A glycine, the second of two in a row, lay in a loop of the site studied here, on a STAS/SEC14 domain-containing protein from Betaproteobacteria. Having no side chain, glycine leaves its backbone unusually accessible. The rest of the site consisted of loop residues, both aromatic and polar, and a few nonpolar residues in helices.

Target sequence: MSDWAQHGEFTLHWQGDVLMANYSGTWNEEAARQLHKKATLLWQMRDGRPWGLLSDGRQWEGGTPEALELWWGFFEDGVRHGLRAATDILPTSFHGLMVRALKERAEQLALYRRSDSIEDGLRWLSAQGFNSD

The starting design was a minibinder of 82 residues: SRGVARVKARVNGREYRAVFRVEGVEVRISVDEIPPEDAEEAIRRFLEQLNLTPSQKALVFEVIAKAIERGEREGPVFLVLQ

The two are predicted to dock like this:
């Protein structure tokens, strides 16, 4: 466990059945650990009811390989606790290359689609049964 | 894209070097062996010479500091450059 301060920020909140995640800045391991910790508290309140994830990465600036692997741990744990469909918004194809391996892994565990906007992502999640009202 | 940035820092009469190699989406950072007492100042002086955002500088500081602490010479990071 690192003694280092968190680099990288996030917000998380429920919008109906969708966990709305916003990622910004340049992420170290601690940012990913804090994300996982906060998300765990939020999904525990659902008692295993299925949910969707919208990850808004438009302000994300990069990170360490370790931060990405810990983000994967968050995602995998989410699937064990009801996550069924996930979408993300990335500002450039360069960002997509950074997370290509994560996308490939996510597709094995959940329904997945890259979205063009929050509205596009919420529409897709609604089509999968996860309403954001 | 590819590129290499080489920076030097003189701290307490010793010169230390770092090399930043850009390979696609990854930046590989190599540093000289730096004793712990010189680490913070050497890293700060490396970062002053680089065109990185404040968030990127904070992360790169941690990457280099961890490498020094572990006795390692190299640490990869993903950065959105420019």
């Amino acid at each position: 466990m690192s003694d280092w301060a968190q680099h990288g920020e996030f917000t998380l909140h429920w919008q109906g059945d969708v966990l709305m995640a916003n990622y910004s800045g340049t992420w170290n391991e601690e940012a990913a650990r804090q994300l996982h910790k906060k998300a765990t508290l939020l999904w525990q309140m659902r008692d295993g009811r299925p949910w969707g994830l919208l990850s808004d990465g438009r302000q994300w600036e990069g990170g360490t390989p370790e931060a990405l692997e810990l983000w994967w741990g968050f995602f995998e744990d989410g699937v064990r606790h009801g996550l069924r469909a996930a979408t993300d918004i990335l500002p450039t194809s360069f960002h997509g290359l950074m997370v290509r391996a994560l996308k490939e892994r996510a597709e094995q565990l959940a329904l997945y689609r890259r979205s063009d906007s929050i509205e596009d992502g919420l529409r897709w999640l609604s089509a999968q049964g996860f309403n954001s009202d | 894209s590819r590129g290499v940035a080489r920076v030097k820092a003189r701290v307490n009469g010793r010169e230390y070097r770092a090399v930043f190699r850009v390979e696609g989406v990854e930046v590989r950072i190599s540093v000289d062996e730096i004793p712990p007492e010189d680490a913070e100042e050497a890293i700060r002086r490396f970062l002053e010479q680089l065109n990185l955002t404040p968030s990127q500088k904070a992360l790169v500081f941690e990457v280099i500091a961890k490498a020094i602490e572990r006795g390692e010479r190299e640490g990869p990071v993903f950065l959105v450059l420019q």

Every structure and outcome described here was predicted by computation, and none was measured. In each trial a script made one change to the reference, meaning the best design up to that point. The first reference was the starting design, which could not be placed on the target with confidence.

Trial 1 made the change Q56R in the binder's second helix, and predicted affinity was essentially unchanged. The arginine only grazed target Thr26 and Glu61. Although arginine can pair with glutamate, this marginal contact brought no evident benefit, and Gln56 was retained.

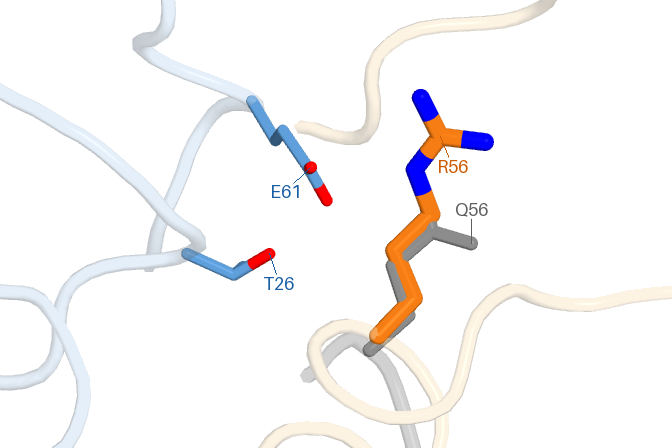
Q56R is shown with target Thr26 and Glu61, with the old side chain in gray, the new one in orange and the target's residues in blue. Only one of the repeated predictions is pictured each time, with dashes for its possible hydrogen bonds; the text follows the consensus of the predictions, so the two can differ.

In trial 2, G24Y in a binder loop left the design about level with the reference by the score. Neither the glycine nor the tyrosine version had a reliable position on the target, so no contact could be assigned to the added ring. The change was not kept.

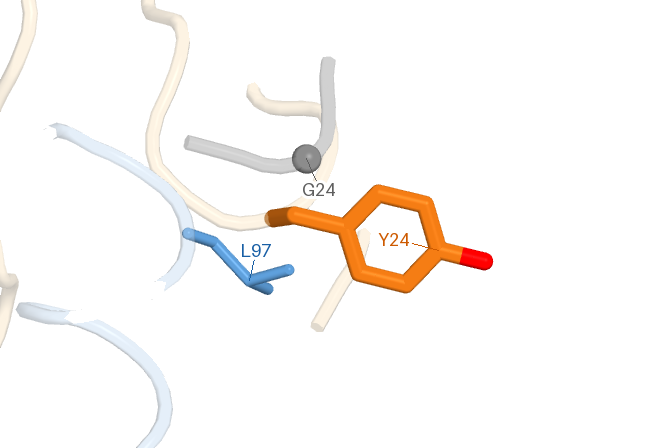
G24Y is shown with target Leu97.

Trial 3 introduced R45I into the binder's first helix, and the result was superior by the score. The isoleucine made no consistent contact with the target, so contacts did not explain the gain; an indirect effect on the binder's own fold was one possibility. The change was carried forward, and the new reference had a modelled position on the target from which contacts could be read.

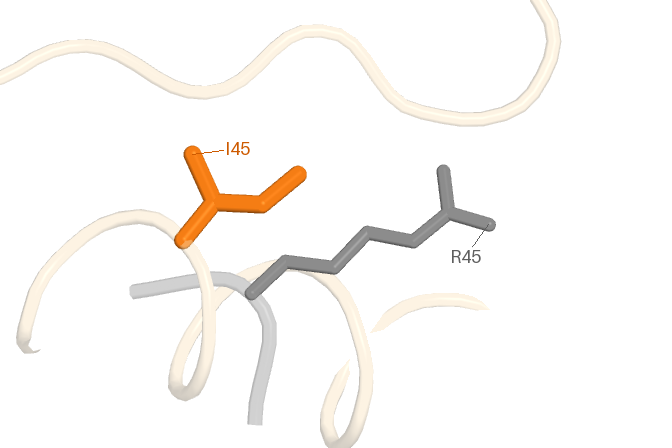
R45I is shown, with no target residue near enough to be drawn.

With E69R in the binder's second helix, trial 4 gave lower predicted affinity. Binder Glu69 had no persistent partner on the target, yet reversing its charge made the placement of the binder uncertain. No lost side-chain contact accounted for this, and the glutamate stayed.

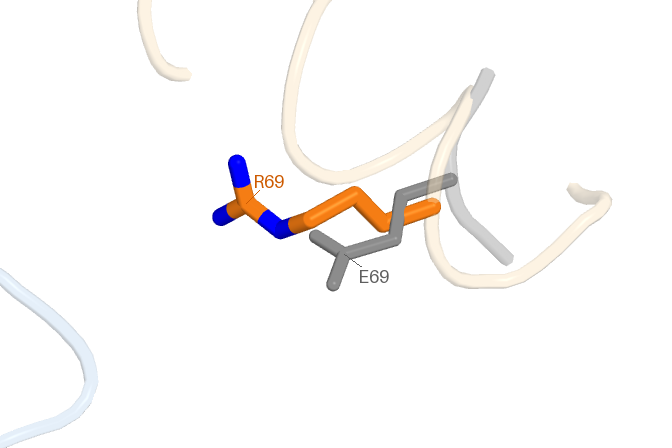
E69R appears without target residues, as none lay close enough.

The design from trial 5, carrying V77N in the binder's fourth strand, was inferior by the score. Binder Val77 had only brushed target Gly63, Thr64 and Pro65, and the asparagine variant had no dependable binding arrangement. Valine favors strand geometry far more than asparagine does, so its role may have been to hold this segment in shape beside the target.

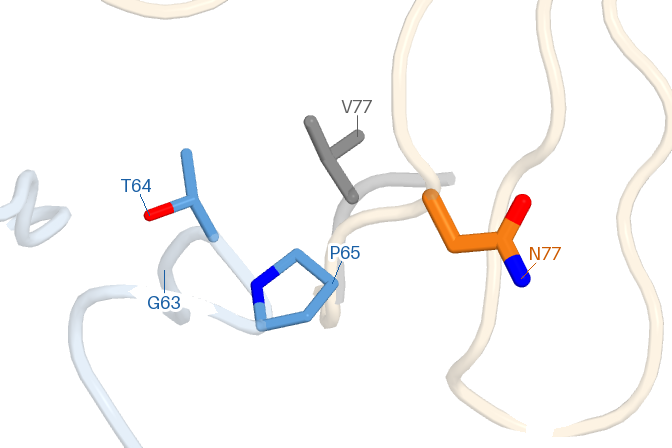
V77N is laid onto the earlier design's pose, beside target Gly63, Thr64 and Pro65.

Trial 6 tested L79E in the binder's C-terminal loop, and predicted affinity was much lower. The leucine had been in light contact with target Thr26, Glu61 and Gly62, whereas the variant could not be positioned reliably. A new negative charge near target Glu61 may have been repelled, or the leucine may have helped to organize its own loop.

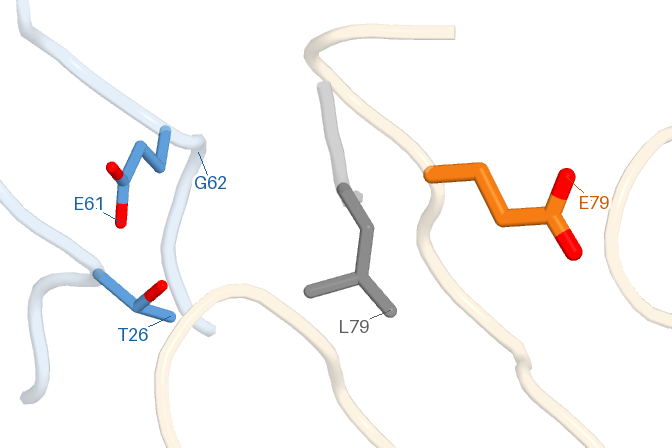
L79E is shown near target Thr26, Glu61 and Gly62.

In trial 7, F78V in the same binder loop proved inferior by the score. Binder Phe78 had formed a backbone-to-backbone hydrogen bond with target Gly63 while resting against target Thr64, Pro65, Leu68 and Met98. With valine, the complex was no longer confidently modelled. Valine has the same backbone groups, so its side chain was perhaps too small to seat the loop on this largely nonpolar patch.

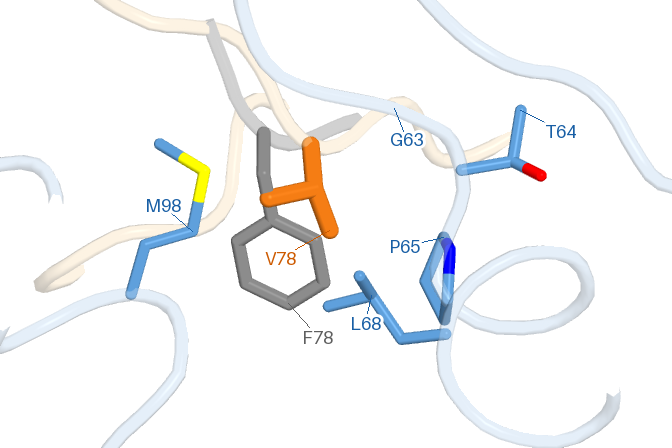
F78V is shown among target Gly63, Thr64, Pro65, Leu68 and Met98.

Trial 8 placed E62M in the binder's second helix, giving a design that was far inferior by the score. Binder Glu62 had lain against target Trp4 and formed hydrogen bonds with target His7 and Asn28. The methionine variant had no settled position. Methionine is of similar length but lacks the carboxylate, which suggested that nonpolar contact with the tryptophan could not substitute for those hydrogen bonds.

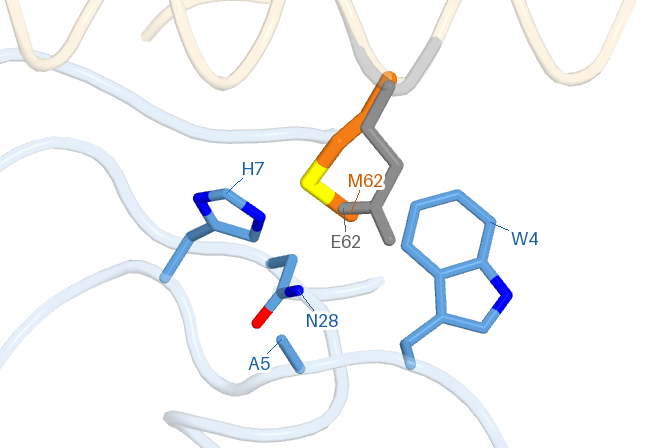
E62M is overlaid on the earlier design's pose, with target Trp4, Ala5, His7 and Asn28.

At the same position, E62K in trial 9 gave much lower predicted affinity. No trustworthy arrangement replaced the one in which the glutamate met target Trp4, His7 and Asn28. The charged amine of lysine donates hydrogen bonds but cannot accept them, so this result and that of methionine both pointed to a need for an acceptor.

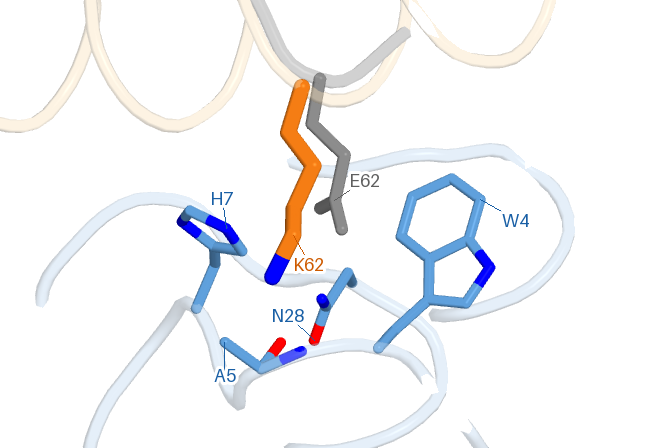
E62K is laid onto the earlier design's pose, near target Trp4, Ala5, His7 and Asn28.

Trial 10 made the change L59H, also in the second helix, and the variant was far inferior by the score. Binder Leu59 had nestled among target His7, Thr26, Trp27, Asn28, Gly63 and Thr64, bridging separate loops of the site. With histidine, the binder's placement became uncertain. A flat, polar ring probably fitted this junction less well than a branched aliphatic side chain, which needs no hydrogen-bond partner when buried.

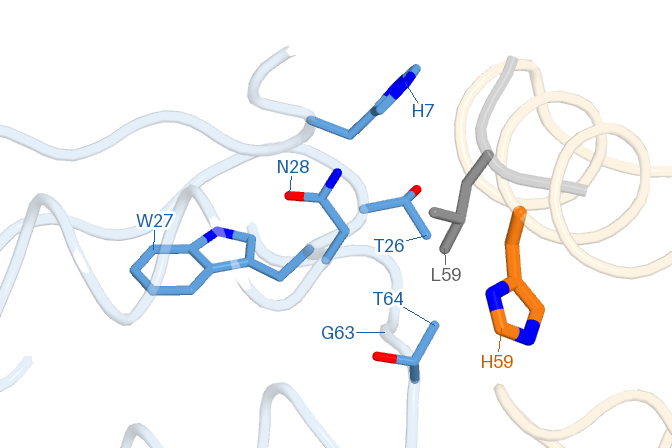
L59H is superimposed on the earlier design's pose, among target His7, Thr26, Trp27, Asn28, Gly63 and Thr64.

In trial 11, F78Y in the binder's C-terminal loop lowered predicted affinity. The tyrosine kept the backbone hydrogen bond to target Gly63 and the packing against target Thr64, Pro65, Leu68 and Met98, so the differences lay elsewhere. Binder Gln56 lost its hydrogen bond to the backbone of target Glu61, binder Leu59 lost contact with target His7, and binder Glu62 came close to the like charge of target Glu29. Binder Val80 did gain contact with target Met98. Accommodating the extra hydroxyl may have shifted the binder at the expense of its second helix.

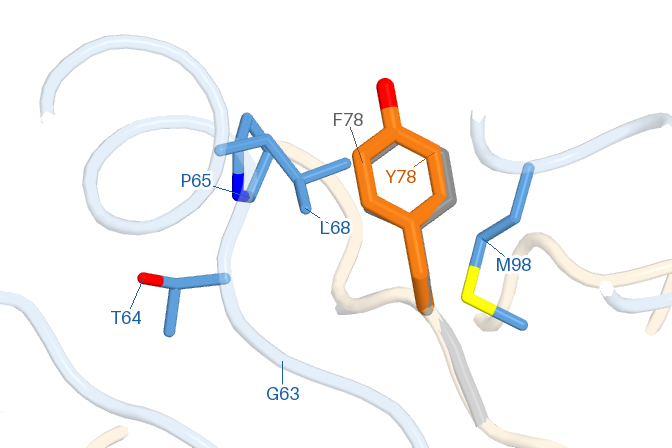
F78Y is shown with target Gly63, Thr64, Pro65, Leu68 and Met98.

The change in trial 12 was S55Y in the binder's second helix, and predicted affinity was much lower. Binder Ser55 had been hydrogen-bonded to both the backbone and the side chain of target Thr26, while the variant lacked a well-defined complex. Tyrosine also carries a hydroxyl, but at the far end of a large ring, which probably could not fit where serine had approached the target so closely.

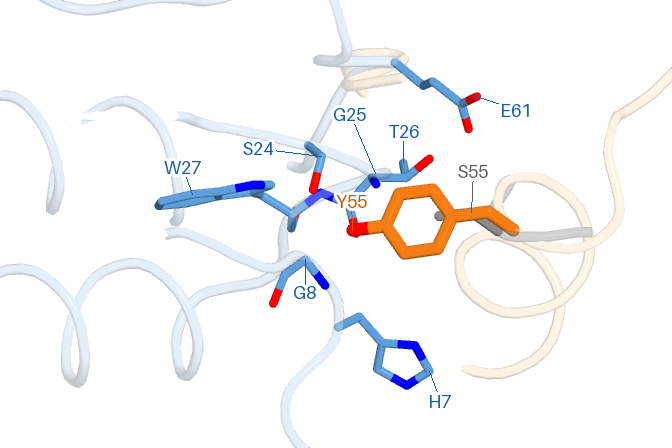
S55Y is laid onto the earlier design's pose, with target residues including His7, Gly25, Thr26, Trp27 and Glu61.

Trial 13 tested F78I in the binder's C-terminal loop, and the design was far superior by the score. The isoleucine preserved the backbone hydrogen bond to target Gly63 and the contact with target Leu68, but gave up the ring's packing against target Thr64, Pro65 and Met98. Elsewhere, binder Val25 moved from target Phe94 to His95, and binder Gln56 gained packing against target Glu61.

More extensive contact at this position was therefore not the explanation. Isoleucine may have offered enough nonpolar reach, which valine lacked, while letting the binder settle better than either aromatic ring did. F78I was carried forward together with R45I.

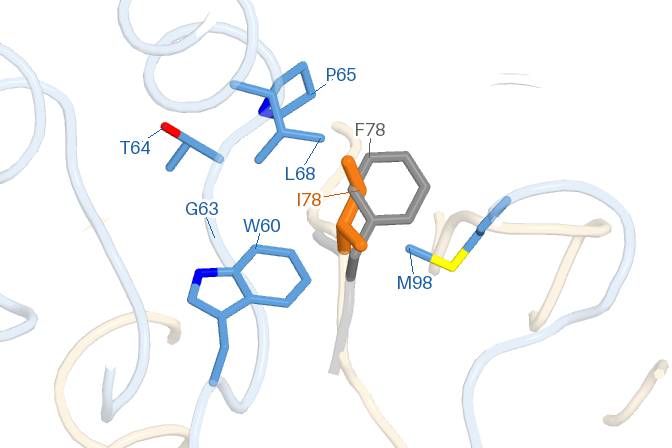
F78I is shown with target Trp60, Gly63, Thr64, Pro65, Leu68 and Met98.

Trial 14 applied E62K to the updated reference, and the result was far inferior by the score. Binder Glu62 had still rested on target Trp4 and bonded to target His7 and Asn28, and lysine again left the binder without a reliable position. The preference for glutamate thus held with either phenylalanine or isoleucine at binder position 78.

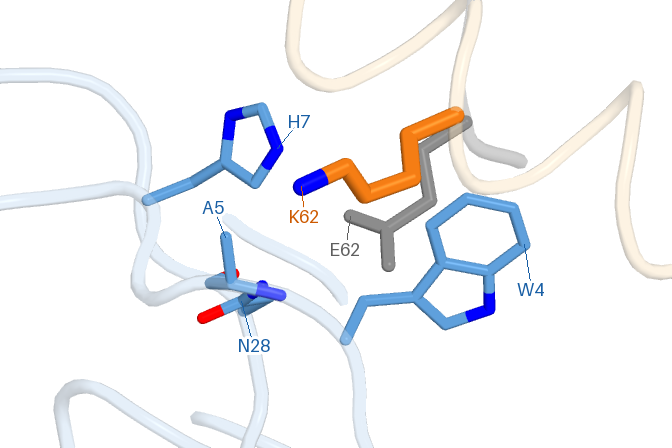
E62K is overlaid on the earlier design's pose, beside target Trp4, Ala5, His7 and Asn28.

With L59N in the binder's second helix, predicted affinity in trial 15 was much lower. The leucine had occupied the junction of target His7, Thr26, Trp27, Asn28, Gly63 and Thr64, and no confident complex emerged with asparagine. Both a polar ring and a small amide had now fared poorly here, suggesting that the position needed nonpolar bulk even though many of its neighbors were polar.

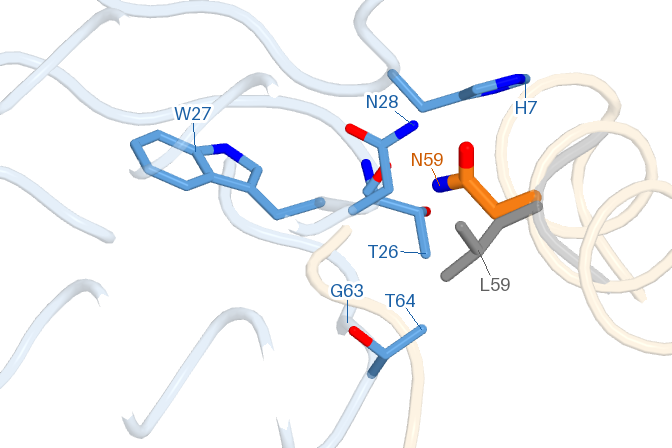
L59N is laid onto the earlier design's pose, among target His7, Thr26, Trp27, Asn28, Gly63 and Thr64.

In trial 16, V77F in the binder's fourth strand was far inferior by the score. The valine had made only glancing contact with target Gly63, Thr64 and Pro65, and the larger side chain left the binder's position in doubt. Taken with V77N, this implied that nonpolar character alone was insufficient and that the compact, branched shape of valine probably mattered.

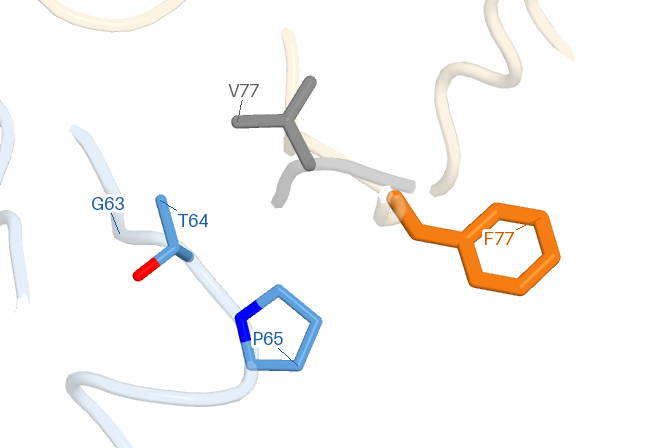
V77F is shown beside target Gly63, Thr64 and Pro65.

Trial 17 introduced P76R into the same strand, and predicted affinity was much higher. The arginine lay against target Pro65, as the proline had, and binder Glu26 in the third strand now touched that target residue too. No salt bridge to the target appeared, and the contacts explained the size of the gain only in part. Removing proline's backbone constraint may have allowed the strands to sit more closely around target Pro65. The change was kept.

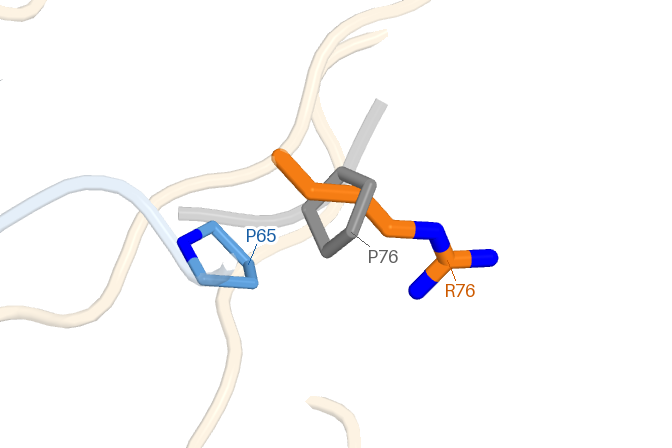
P76R is shown with target Pro65.

The best design overall combined R45I, F78I and P76R. It was far superior to the starting design by the score, and its interface was predicted with confidence.

Final sequence: SRGVARVKARVNGREYRAVFRVEGVEVRISVDEIPPEDAEEAIRIFLEQLNLTPSQKALVFEVIAKAIERGEREGRVILVLQ

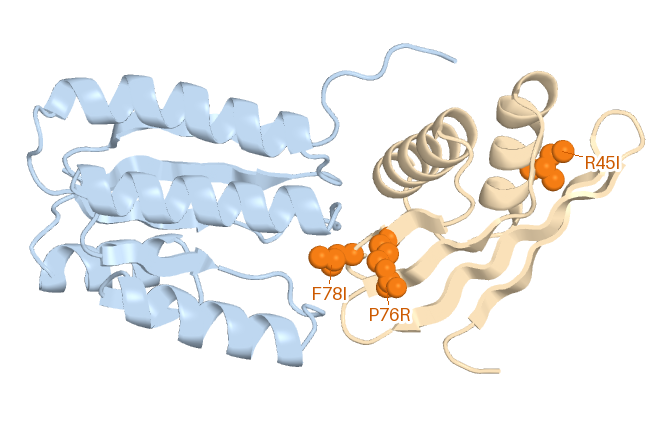
The whole final complex is shown with the target in pale blue, the binder in pale orange and the side chains that differ from the start as orange spheres.

Taken together, the predictions favored a binder that set a helix across the target's loops. This called for a small hydrogen-bonding side chain at binder position 55, where serine bonded to target Thr26 and Glu61 in the final model. Binder position 59 favored an aliphatic residue, leucine, wedged between the loops, and position 62 favored glutamate, reaching target His7 and Asn28 alongside Trp4. Binder Gln56 added hydrogen bonds to target Thr26 and Glu61, and binder Phe61, which was never varied, also leaned on target Trp4.

The predictions further favored backbone pairing with the target's glycine-containing loop, from binder Ile78 to target Gly63 and from binder Val80 to target Glu61. Isoleucine was the preferred side chain at binder position 78, where it finally rested on target Met98. Beside it in the binder, valine was preferred at 77, leucine at 79 and arginine over proline at 76, while Ile45 helped without a steady target contact. Other modelled contacts went untested: binder Val25 against target His95, Leu97 and Met98, binder Val80 against target Trp60, Pro91 and Phe94, and the backbone of binder Leu81 bonded to target Ser93.

On these predictions, the features to avoid in the binder were a bulky ring at 55 or 77, polar residues at 59 or 77, loss of the carboxylate at 62, a negative charge at 79 and charge reversal at 69. At position 78, the models favored a medium-sized aliphatic side chain over both the shorter valine and the aromatic rings.